The target is a multi-ubiquitin domain-containing protein from Nitrososphaeria.

Target sequence: MELTKVERENKVYVNDKAIVLDKNAITASELLELAGFSSLAYNIYLVLDRKRKKSKLLGENKKIKVETGMRFDATLKQT

Starting nanobody, numbered sequentially along the chain: QVQLVESGGGLVQAGGSLRLSCAASGSIFSIFYAGWYRQAPGKQRELVATIDAVGIIAYADSVKGRFTISRDNAKNTVYLQMNSLKPEDTAVYYCRHTDLRGNVPKLYWGQGTQVTVSS

Folding the sequences together gives this model.
């Protein structure tokens, strides 16, 4: 088993949909786009603790160090 | 193999209109998410208009009220109607599609089409 393949393929969740990424760093806007959401229309939150309902709003240009099992919530922006 | 082909760019006077098209080749690919980006010389590429799989549309503030994104799923084509064009709209316009079938998203870019707005 080659560790480099495992280390470069990360499985994360956006609105409970599994997304497999081929890199370990991505901007929040790129992650939204890969999940099929517009960064013009959606906010994205990193879920920190689902039981305590803790999440963190990510800026569009925020670089995320991606790790397998990370969960994100995409929600429509309030206009 | 999926190819995105932009067309409809050109030279237009300020105040004029252009309609860009982005056709996806391949009958097995549907438009799930589509966006238009633009890049002026020496500037970063910016997102200007999007339409998602459920039909939610959004625009950058700089183009709201002037640009309209639409799609024709039967033709696998996304359009950008650009009205009231300004010199600051001059850029290469790129379309982008995301194929969301399965767990590994596939991103496609077009080659770009030049839009030049003269005063």
């Amino acid at each position: 088993m080659e560790l480099t393949k495992v280390e470069r393929e990360n499985k994360v969740y956006v609105n409970d949909k599994a997304i497999v990424l081929d890199k370990n760093a991505i901007t929040a806007s790129e992650l939204l786009e890969l999940a099929g959401f517009s960064s013009l229309a959606y906010n994205i939150y990193l879920v920190l603790d689902r039981k305590r309902k803790k999440s963190k709003l990510l800026g569009e240009n925020k670089k995320i160090k991606v790790e397998t099992g990370m969960r994100f919530d995409a929600t429509l922006k309030q206009t | 193999q999926v190819q995105l082909v932009e067309s409809g760019g050109g030279l237009v006077q300020a105040g004029g209109s252009l309609r860009l098209s982005c056709a996806a080749s391949g009958s097995i690919f549907s438009i799930f998410y589509a966006g238009w980006y633009r890049q002026a010389p020496g500037k970063q590429r910016e997102l200007v208009a999007t339409i998602d799989a459920v039909g939610i549309i959004a625009y950058a503030d700089s183009v709201k009220g002037r640009f309209t994104i639409s799609r024709d799923n039967a033709k696998n084509t996304v359009y950008l109607q650009m009205n009231s064009l300004k010199p600051e709209d001059t850029a290469v316009y790129y379309c982008r599609h995301t194929d969301l079938r399965g767990n590994v998203p596939k991103l496609y870019w077009g080659q770009g089409t030049q839009v030049t707005v003269s005063s």

All structures and binding outcomes here are computed predictions, not measurements.

The first mutant changes the binder's Tyr33 to Pro and Pro105 to Ile. Tyr33, in CDR1, hydrogen-bonds to the target's Glu33 and lies against its Gly36, Phe37 and Ser38, while Pro105, in CDR3, rests on target Ile19 and Leu34. The modelled interaction gets weaker, so the starting design remains the baseline. Ile105 meets target Lys17, Ile19 and Ala35, but Pro33 only grazes Gly36. Losing the tyrosine's ring and hydroxyl is a plausible cost, though either mutation could be responsible.

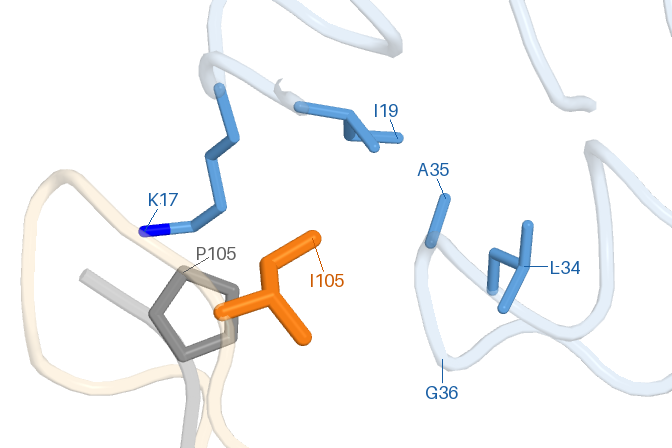
Pro105 to Ile near target Lys17, Ile19, Leu34 and Ala35, with the old binder laid onto the new pose, the old side chain gray, the new one orange and target residues blue. Throughout, dashed lines are the polar contacts of just the one model drawn; the text goes by what most predictions agree on, which may be fewer bonds.

Next, Ala58 to Tyr is paired with Gly102 to Trp. Ala58, in CDR2, touches the target's Leu40 and Ala41, and Gly102, in CDR3, brushes its Lys17. The modelled interaction is essentially unchanged, and neither mutation is kept. Tyr58 also reaches target Ser38, but the binder's Tyr33 loses that contact and Trp102 finds no stable partner.

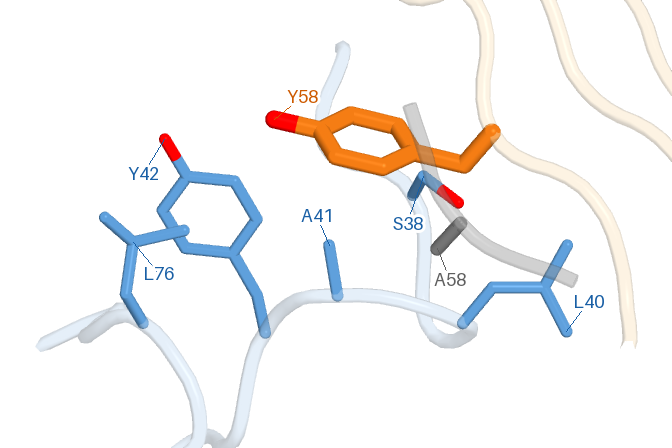
Ala58 to Tyr beside target Ser38, Leu40 and Ala41.

Asp52 to Lys reverses a charge in CDR2, where the aspartate lightly touches the target's Gly36 and Tyr42. The modelled interaction becomes much weaker, and the baseline stands. The mutant cannot be placed reliably on the target, so there are no contacts to interpret. A long, positive side chain may be hard to accommodate here.

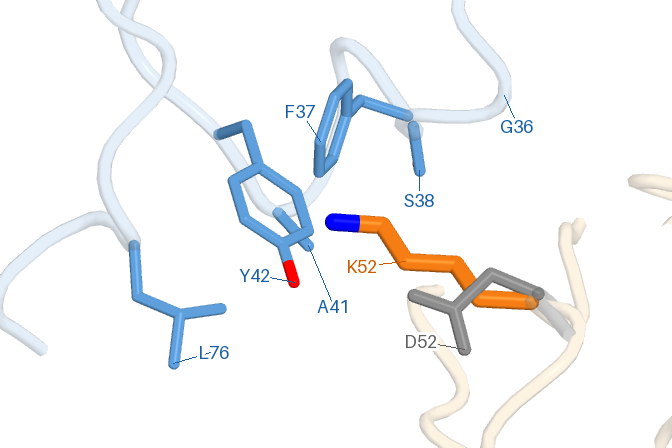
Asp52 to Lys, laid onto the earlier design's pose near target Gly36, Ser38 and Tyr42.

Ala58 to Met lengthens the side chain facing the target's Leu40 and Ala41. This weakens the modelled interaction and is dropped. Methionine keeps the same partners, while in CDR3 Pro105 loses target Ile19 and Lys106 gains a salt bridge to target Asp22. The contacts offer no clear explanation, and size alone seems unlikely, since tyrosine was tolerated.

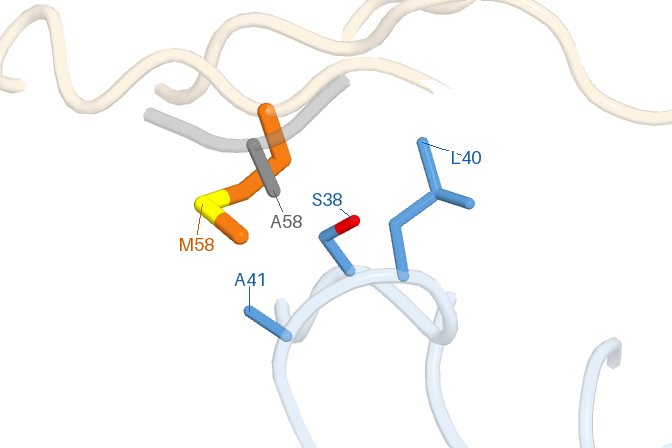
Ala58 to Met beside target Ser38, Leu40 and Ala41.

Asp52 to Leu comes with Arg96 to Ser. Asp52 skims the target's Gly36 and Tyr42, and Arg96, in CDR3, forms a salt bridge with its Glu33. The modelled interaction is weaker, and both mutations are discarded. Leu52 settles against target Tyr42, but Ser96 makes no lasting contact. The missing charge pair is a likely cause, although the leucine may contribute.

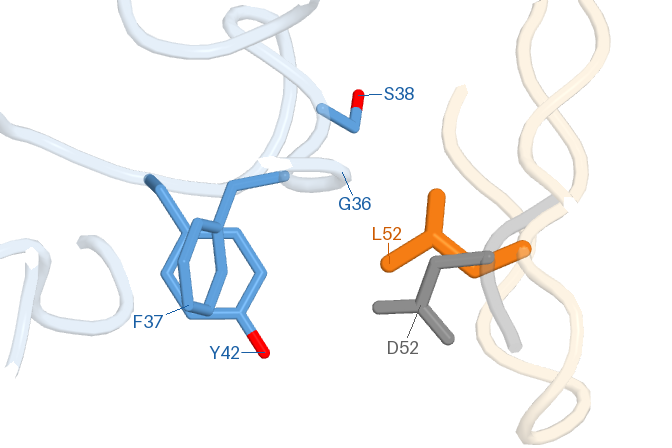
Asp52 to Leu near target Gly36, Phe37, Ser38 and Tyr42.

Leu100 to Tyr alters a CDR3 residue that touches the target's Ala35 and Gly36 and makes a backbone hydrogen bond to its Lys17. The modelled interaction gets stronger, and this mutant becomes the baseline. Tyr100 itself only grazes Lys17, but the binder's Phe32 now covers target Ala35 and Gly36, and its Lys106 pairs with target Asp22. The benefit may therefore be indirect, arising from how the loops settle.

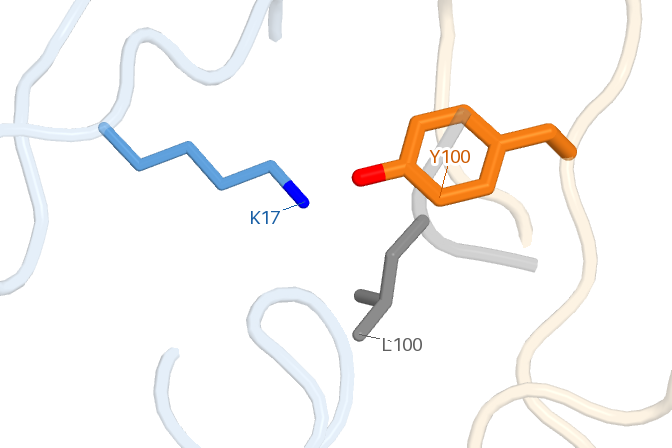
Leu100 to Tyr near target Lys17, with the old binder laid onto the new pose.

Leu107 to Val shortens a CDR3 side chain lying along the target's helical Glu30, Glu33 and Leu34. The modelled interaction holds about level, so the baseline stays. Val107 retains only a light touch on Leu34, while the binder's Tyr100 gains a hydrogen bond to that residue's backbone. Gains and losses may cancel, and a large side chain seems dispensable at 107.

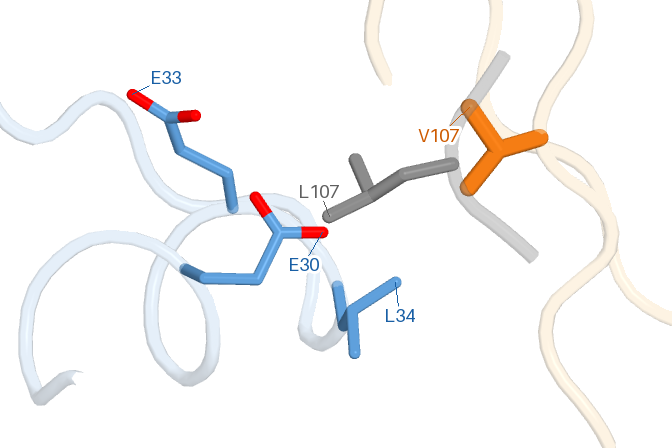
Leu107 to Val facing target Glu30, Glu33 and Leu34.

The next mutant combines Tyr33 to Phe with Thr98 to Ile. Tyr33 hydrogen-bonds to the target's Glu33 and spans its Gly36 to Ser38; Thr98, in CDR3, bonds to the backbone of target Glu33 and touches Leu34. A weaker modelled interaction rules the pair out. Phe33 still meets target Glu33 and Ser38, and Ile98 lies against Glu33 and Leu34. Both mutations remove a hydroxyl and its hydrogen bond, so either could carry the cost.

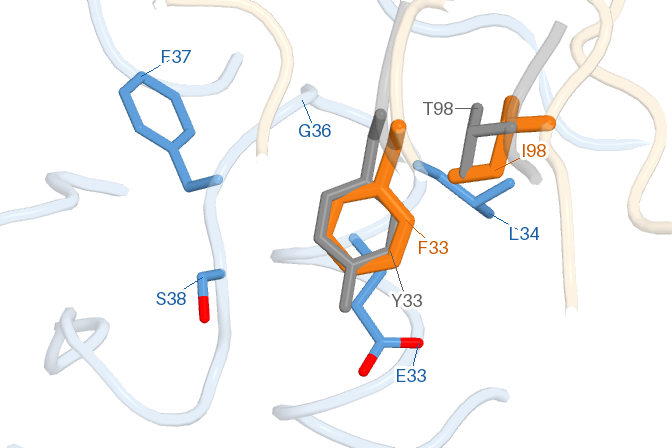
Tyr33 to Phe and Thr98 to Ile near target Glu33, Leu34, Gly36, Phe37 and Ser38.

Tyr33 to Gly is tried with Ile56 to Tyr. Tyr33 holds the target's Glu33 and the loop beyond it, whereas Ile56, in CDR2, scarcely reaches target Tyr42. The modelled interaction weakens, leaving the baseline in place. Tyr56 picks up target Ala41, but Gly33 loses its hold and the binder's framework Tyr37 no longer bonds to Glu33. The new contact probably cannot replace the aromatic ring.

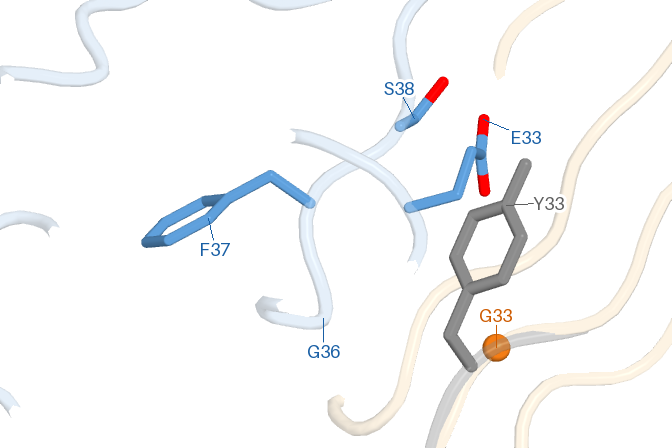
Tyr33 to Gly opposite target Glu33, Gly36, Phe37 and Ser38.

Asn103 to Leu and Leu107 to Ala both fall in CDR3. Asn103 brushes the target's Val20, and Leu107 contacts its Glu30, Glu33 and Leu34. Together they strengthen the modelled interaction and form the new baseline. Leu103 lies against target Ala18 and Val20 and makes a backbone-to-backbone hydrogen bond with Val20, while Ala107 just grazes Leu34. A nonpolar side chain plausibly suits this hydrophobic strand, though its effect is not isolated.

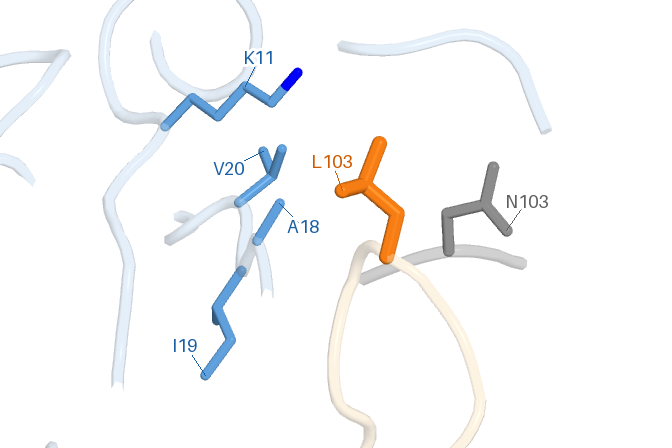
Asn103 to Leu beside target Ala18, Ile19 and Val20.

Tyr59 to Phe accompanies Pro105 to Trp. Tyr59, in CDR2, has a faint contact with the target's Leu40, and Pro105 sits on its Ile19 and Leu34. The modelled interaction gets far weaker, and neither is retained. Phe59 behaves like the tyrosine. Trp105 additionally reaches target Lys17 and Ala35, but the binder's Tyr33 and Tyr100 lose their hydrogen bonds to target Glu33 and Lys17. The bulky ring, or the loss of proline's rigidity, may unsettle its neighbours.

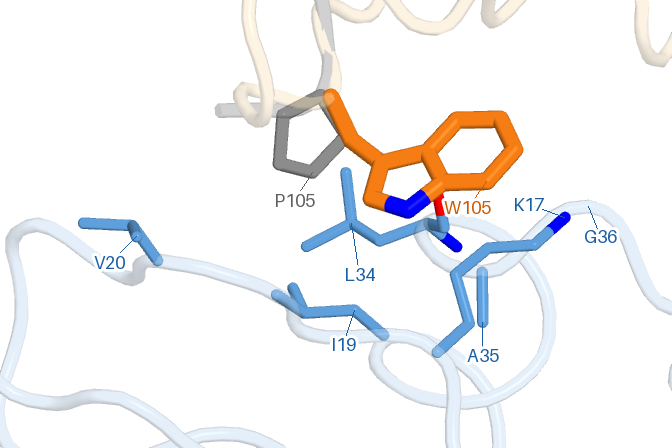
Pro105 to Trp among target Lys17, Ile19, Leu34 and Ala35.

Leu103 to Ile is combined with Ala107 to Lys. Leu103 engages the target's Ala18 and Val20, while Ala107 lightly meets its Leu34. The result is a weaker modelled interaction, and the baseline holds. Ile103 preserves the leucine's contacts. Lys107 touches target Leu34 and forms a salt bridge with Glu30, but also approaches target Lys23, where repulsion may outweigh the gain.

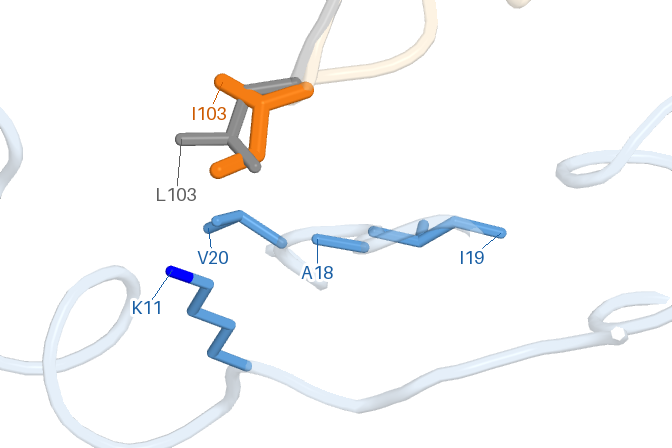
Leu103 to Ile beside target Ala18, Ile19 and Val20.

One mutant carries Ala53 to Ser, Thr98 to Ile and Tyr100 to Leu. Ala53, in CDR2, has no consistent partner; Thr98 touches the target's Leu34; Tyr100 meets its Ala35 and Gly36 and makes a backbone bond to Lys17. The modelled interaction grows stronger, and all three enter the baseline. Ser53 hydrogen-bonds to the backbone of target Gly36 through both its side chain and its own backbone, and the binder's Asp52 now engages target Phe37 and Ser38. Ile98 covers target Glu33 and Leu34, while Leu100 makes only glancing contacts. Better anchoring of CDR2 is a likely reason, but no single mutation can be credited.

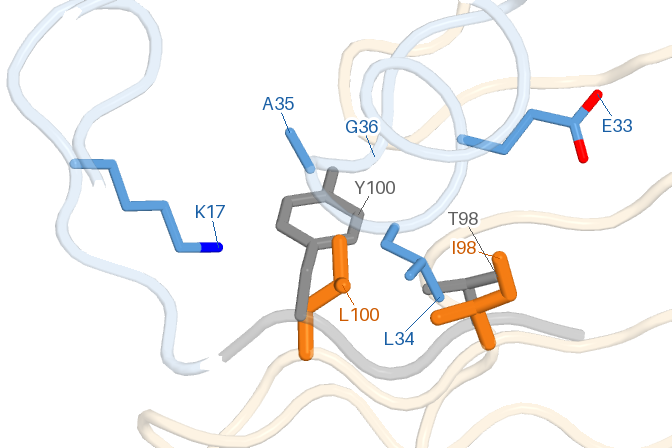
Tyr100 to Leu and Thr98 to Ile near target Lys17, Glu33, Leu34, Ala35 and Gly36.

Val54 to Leu extends a CDR2 residue that just reaches the target's Tyr42. There is no real change in the modelled interaction, and valine stays. Leu54 rests on target Phe37 instead, apparently trading one aromatic neighbour for another.

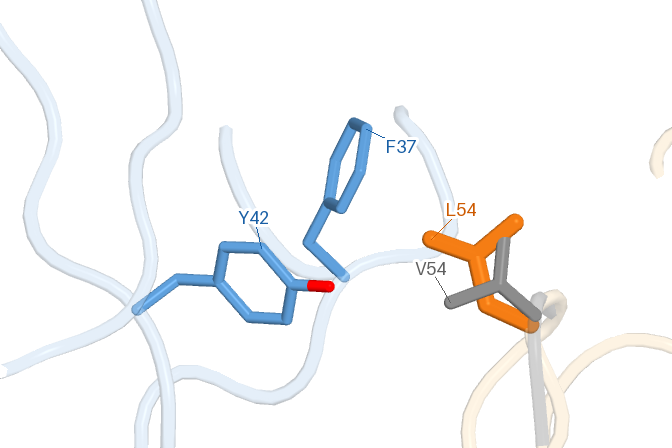
Val54 to Leu near target Phe37 and Tyr42.

Ser53 to Asp is paired with Pro105 to Ile. Ser53 bonds to the target's Gly36, and Pro105 contacts its Ile19 and Leu34. The modelled interaction weakens sharply, so the baseline is kept. Asp53 loses Gly36, the binder's Asp52 lets go of target Phe37 and Ser38, and Ile105 retains only target Ile19. A charged aspartate cannot donate serine's side-chain hydrogen bond, which may loosen CDR2, though replacing the proline may also hurt.

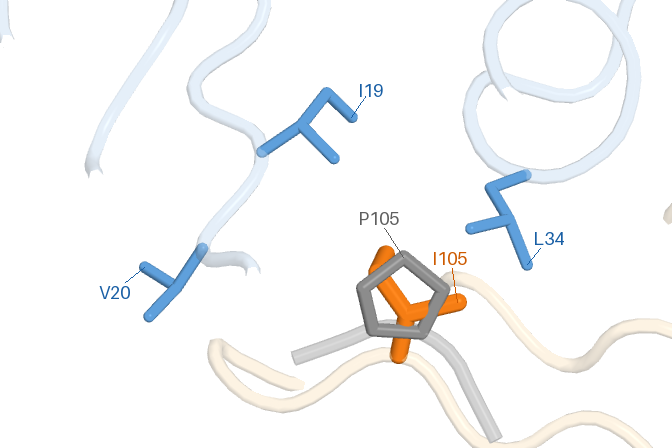
Pro105 to Ile near target Ile19, Val20 and Leu34.

Asp52 to Arg replaces a residue that now touches the target's Phe37 and Ser38 and bonds to the Ser38 backbone. The modelled interaction is far weaker, and aspartate remains. As with lysine, no dependable binding arrangement emerges, again suggesting that length, positive charge or both are unsuitable here.

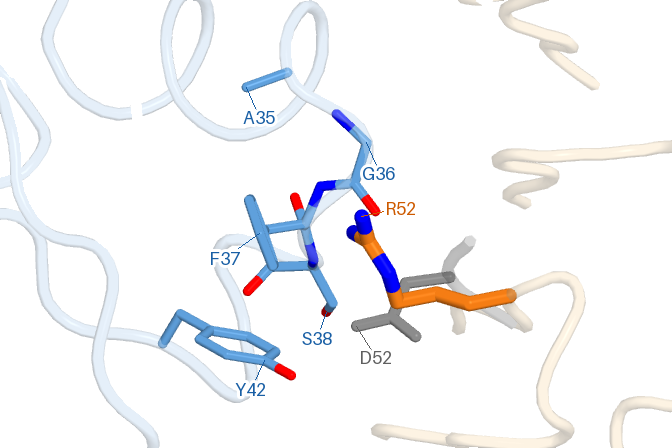
Asp52 to Arg, laid onto the earlier design's pose near target Gly36, Phe37, Ser38 and Tyr42.

Tyr33 to Gly returns, with Arg96 to Phe. Tyr33 lies against the target's Glu33, Gly36 and Phe37, and Arg96 forms salt bridges with its Glu30 and Glu33. The modelled interaction loses much of its strength, and the pair is set aside. Gly33 has no stable contact, Phe96 only skims Glu33, and the binder's Tyr37, Asp52 and Ser53 lose hydrogen bonds. Removing these partners of the acidic helix probably loosens the wider interface.

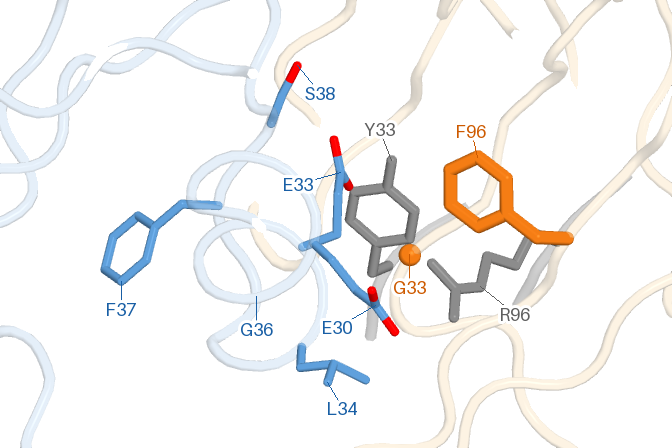
Tyr33 to Gly and Arg96 to Phe opposite target Glu30, Glu33, Gly36 and Phe37.

Asp99 to Tyr and Val104 to Arg both alter CDR3. Asp99 has no regular target contact, and Val104 touches the target's Val20. The modelled interaction gets stronger, making this the baseline. Arg104 keeps Val20 and adds a salt bridge to target Glu9, while Tyr99 stays clear of the target. The binder's Tyr33 regains its bond to target Glu33 and Phe32 returns to target Ala35 and Gly36, though Asp52 loses its contacts with target Phe37 and Ser38. The new charge pair is a plausible reason, but Tyr99 could help indirectly.

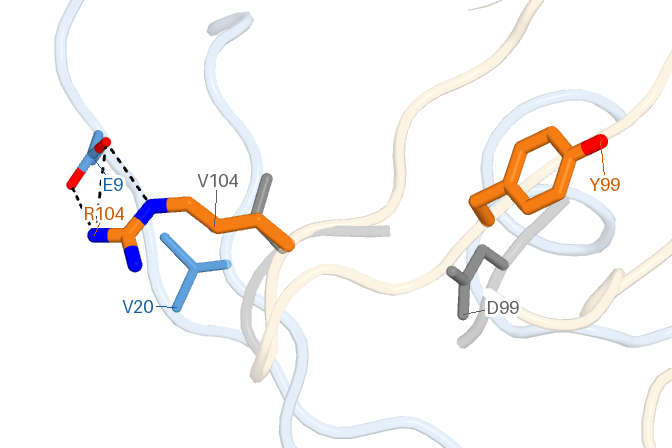
Val104 to Arg and Asp99 to Tyr, shown with target Glu9 and Val20.

Tyr33 to Asp comes with Ser53 to Gly. Tyr33 bonds to the target's Glu33 and touches its Gly36 and Phe37, while Ser53 bonds to Gly36. A much weaker modelled interaction leaves the baseline unchanged. Asp33 puts a negative charge beside target Glu33, Gly53 loses its contacts, and the binder's Tyr37 and Arg96 lose their links to target Glu33 and Glu30, respectively. Repulsion and lost hydrogen bonds probably compound each other.

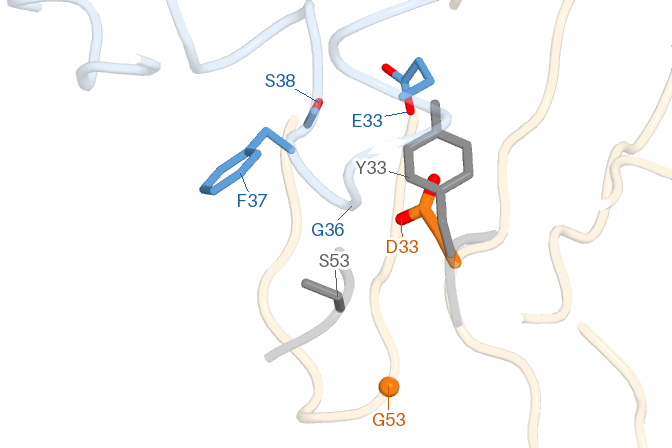
Tyr33 to Asp and Ser53 to Gly near target Glu33, Gly36, Phe37 and Ser38.

The best design carries Ala53 to Ser, Thr98 to Ile, Asp99 to Tyr, Asn103 to Leu, Val104 to Arg and Leu107 to Ala. Its modelled interaction is far stronger than the starting design's, and its interface is predicted with confidence.

Final sequence: QVQLVESGGGLVQAGGSLRLSCAASGSIFSIFYAGWYRQAPGKQRELVATIDSVGIIAYADSVKGRFTISRDNAKNTVYLQMNSLKPEDTAVYYCRHIYLRGLRPKAYWGQGTQVTVSS

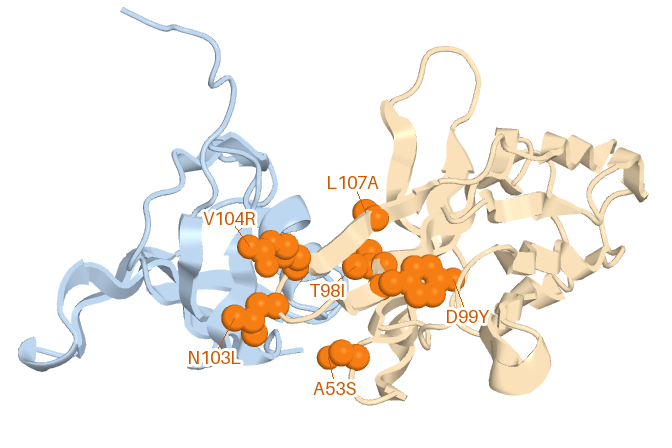
The whole final complex, with the target pale blue, the binder pale orange and side chains that differ from the start as orange spheres.

The predictions favor a binder that meets the target's acidic helix with hydrogen-bond donors and positive charge: Tyr33 and Tyr37 for target Glu33, and Arg96 for target Glu30 and Glu33. Nonpolar Ile98 and compact Pro105 cover target Leu34. On the target's strand, they favor a hydrophobic Leu103 against Ala18 and Val20, with a long, positive Arg104 reaching target Glu9. Along the target's Ala35 to Leu40, the binder offers aromatic Phe32, the small hydroxyl residues Ser53 for Gly36 and Thr50 for Ser38, and nonpolar Leu47 and Ala58 for Leu40. Binder position 107 can stay small.

The predictions disfavor lysine or arginine at binder position 52 and methionine at 58. With less certainty, because these mutations came in pairs, they also disfavor replacing the binder's Tyr33, Ser53, Arg96 or Pro105, placing an acid beside target Glu33, or bringing a lysine close to target Lys23.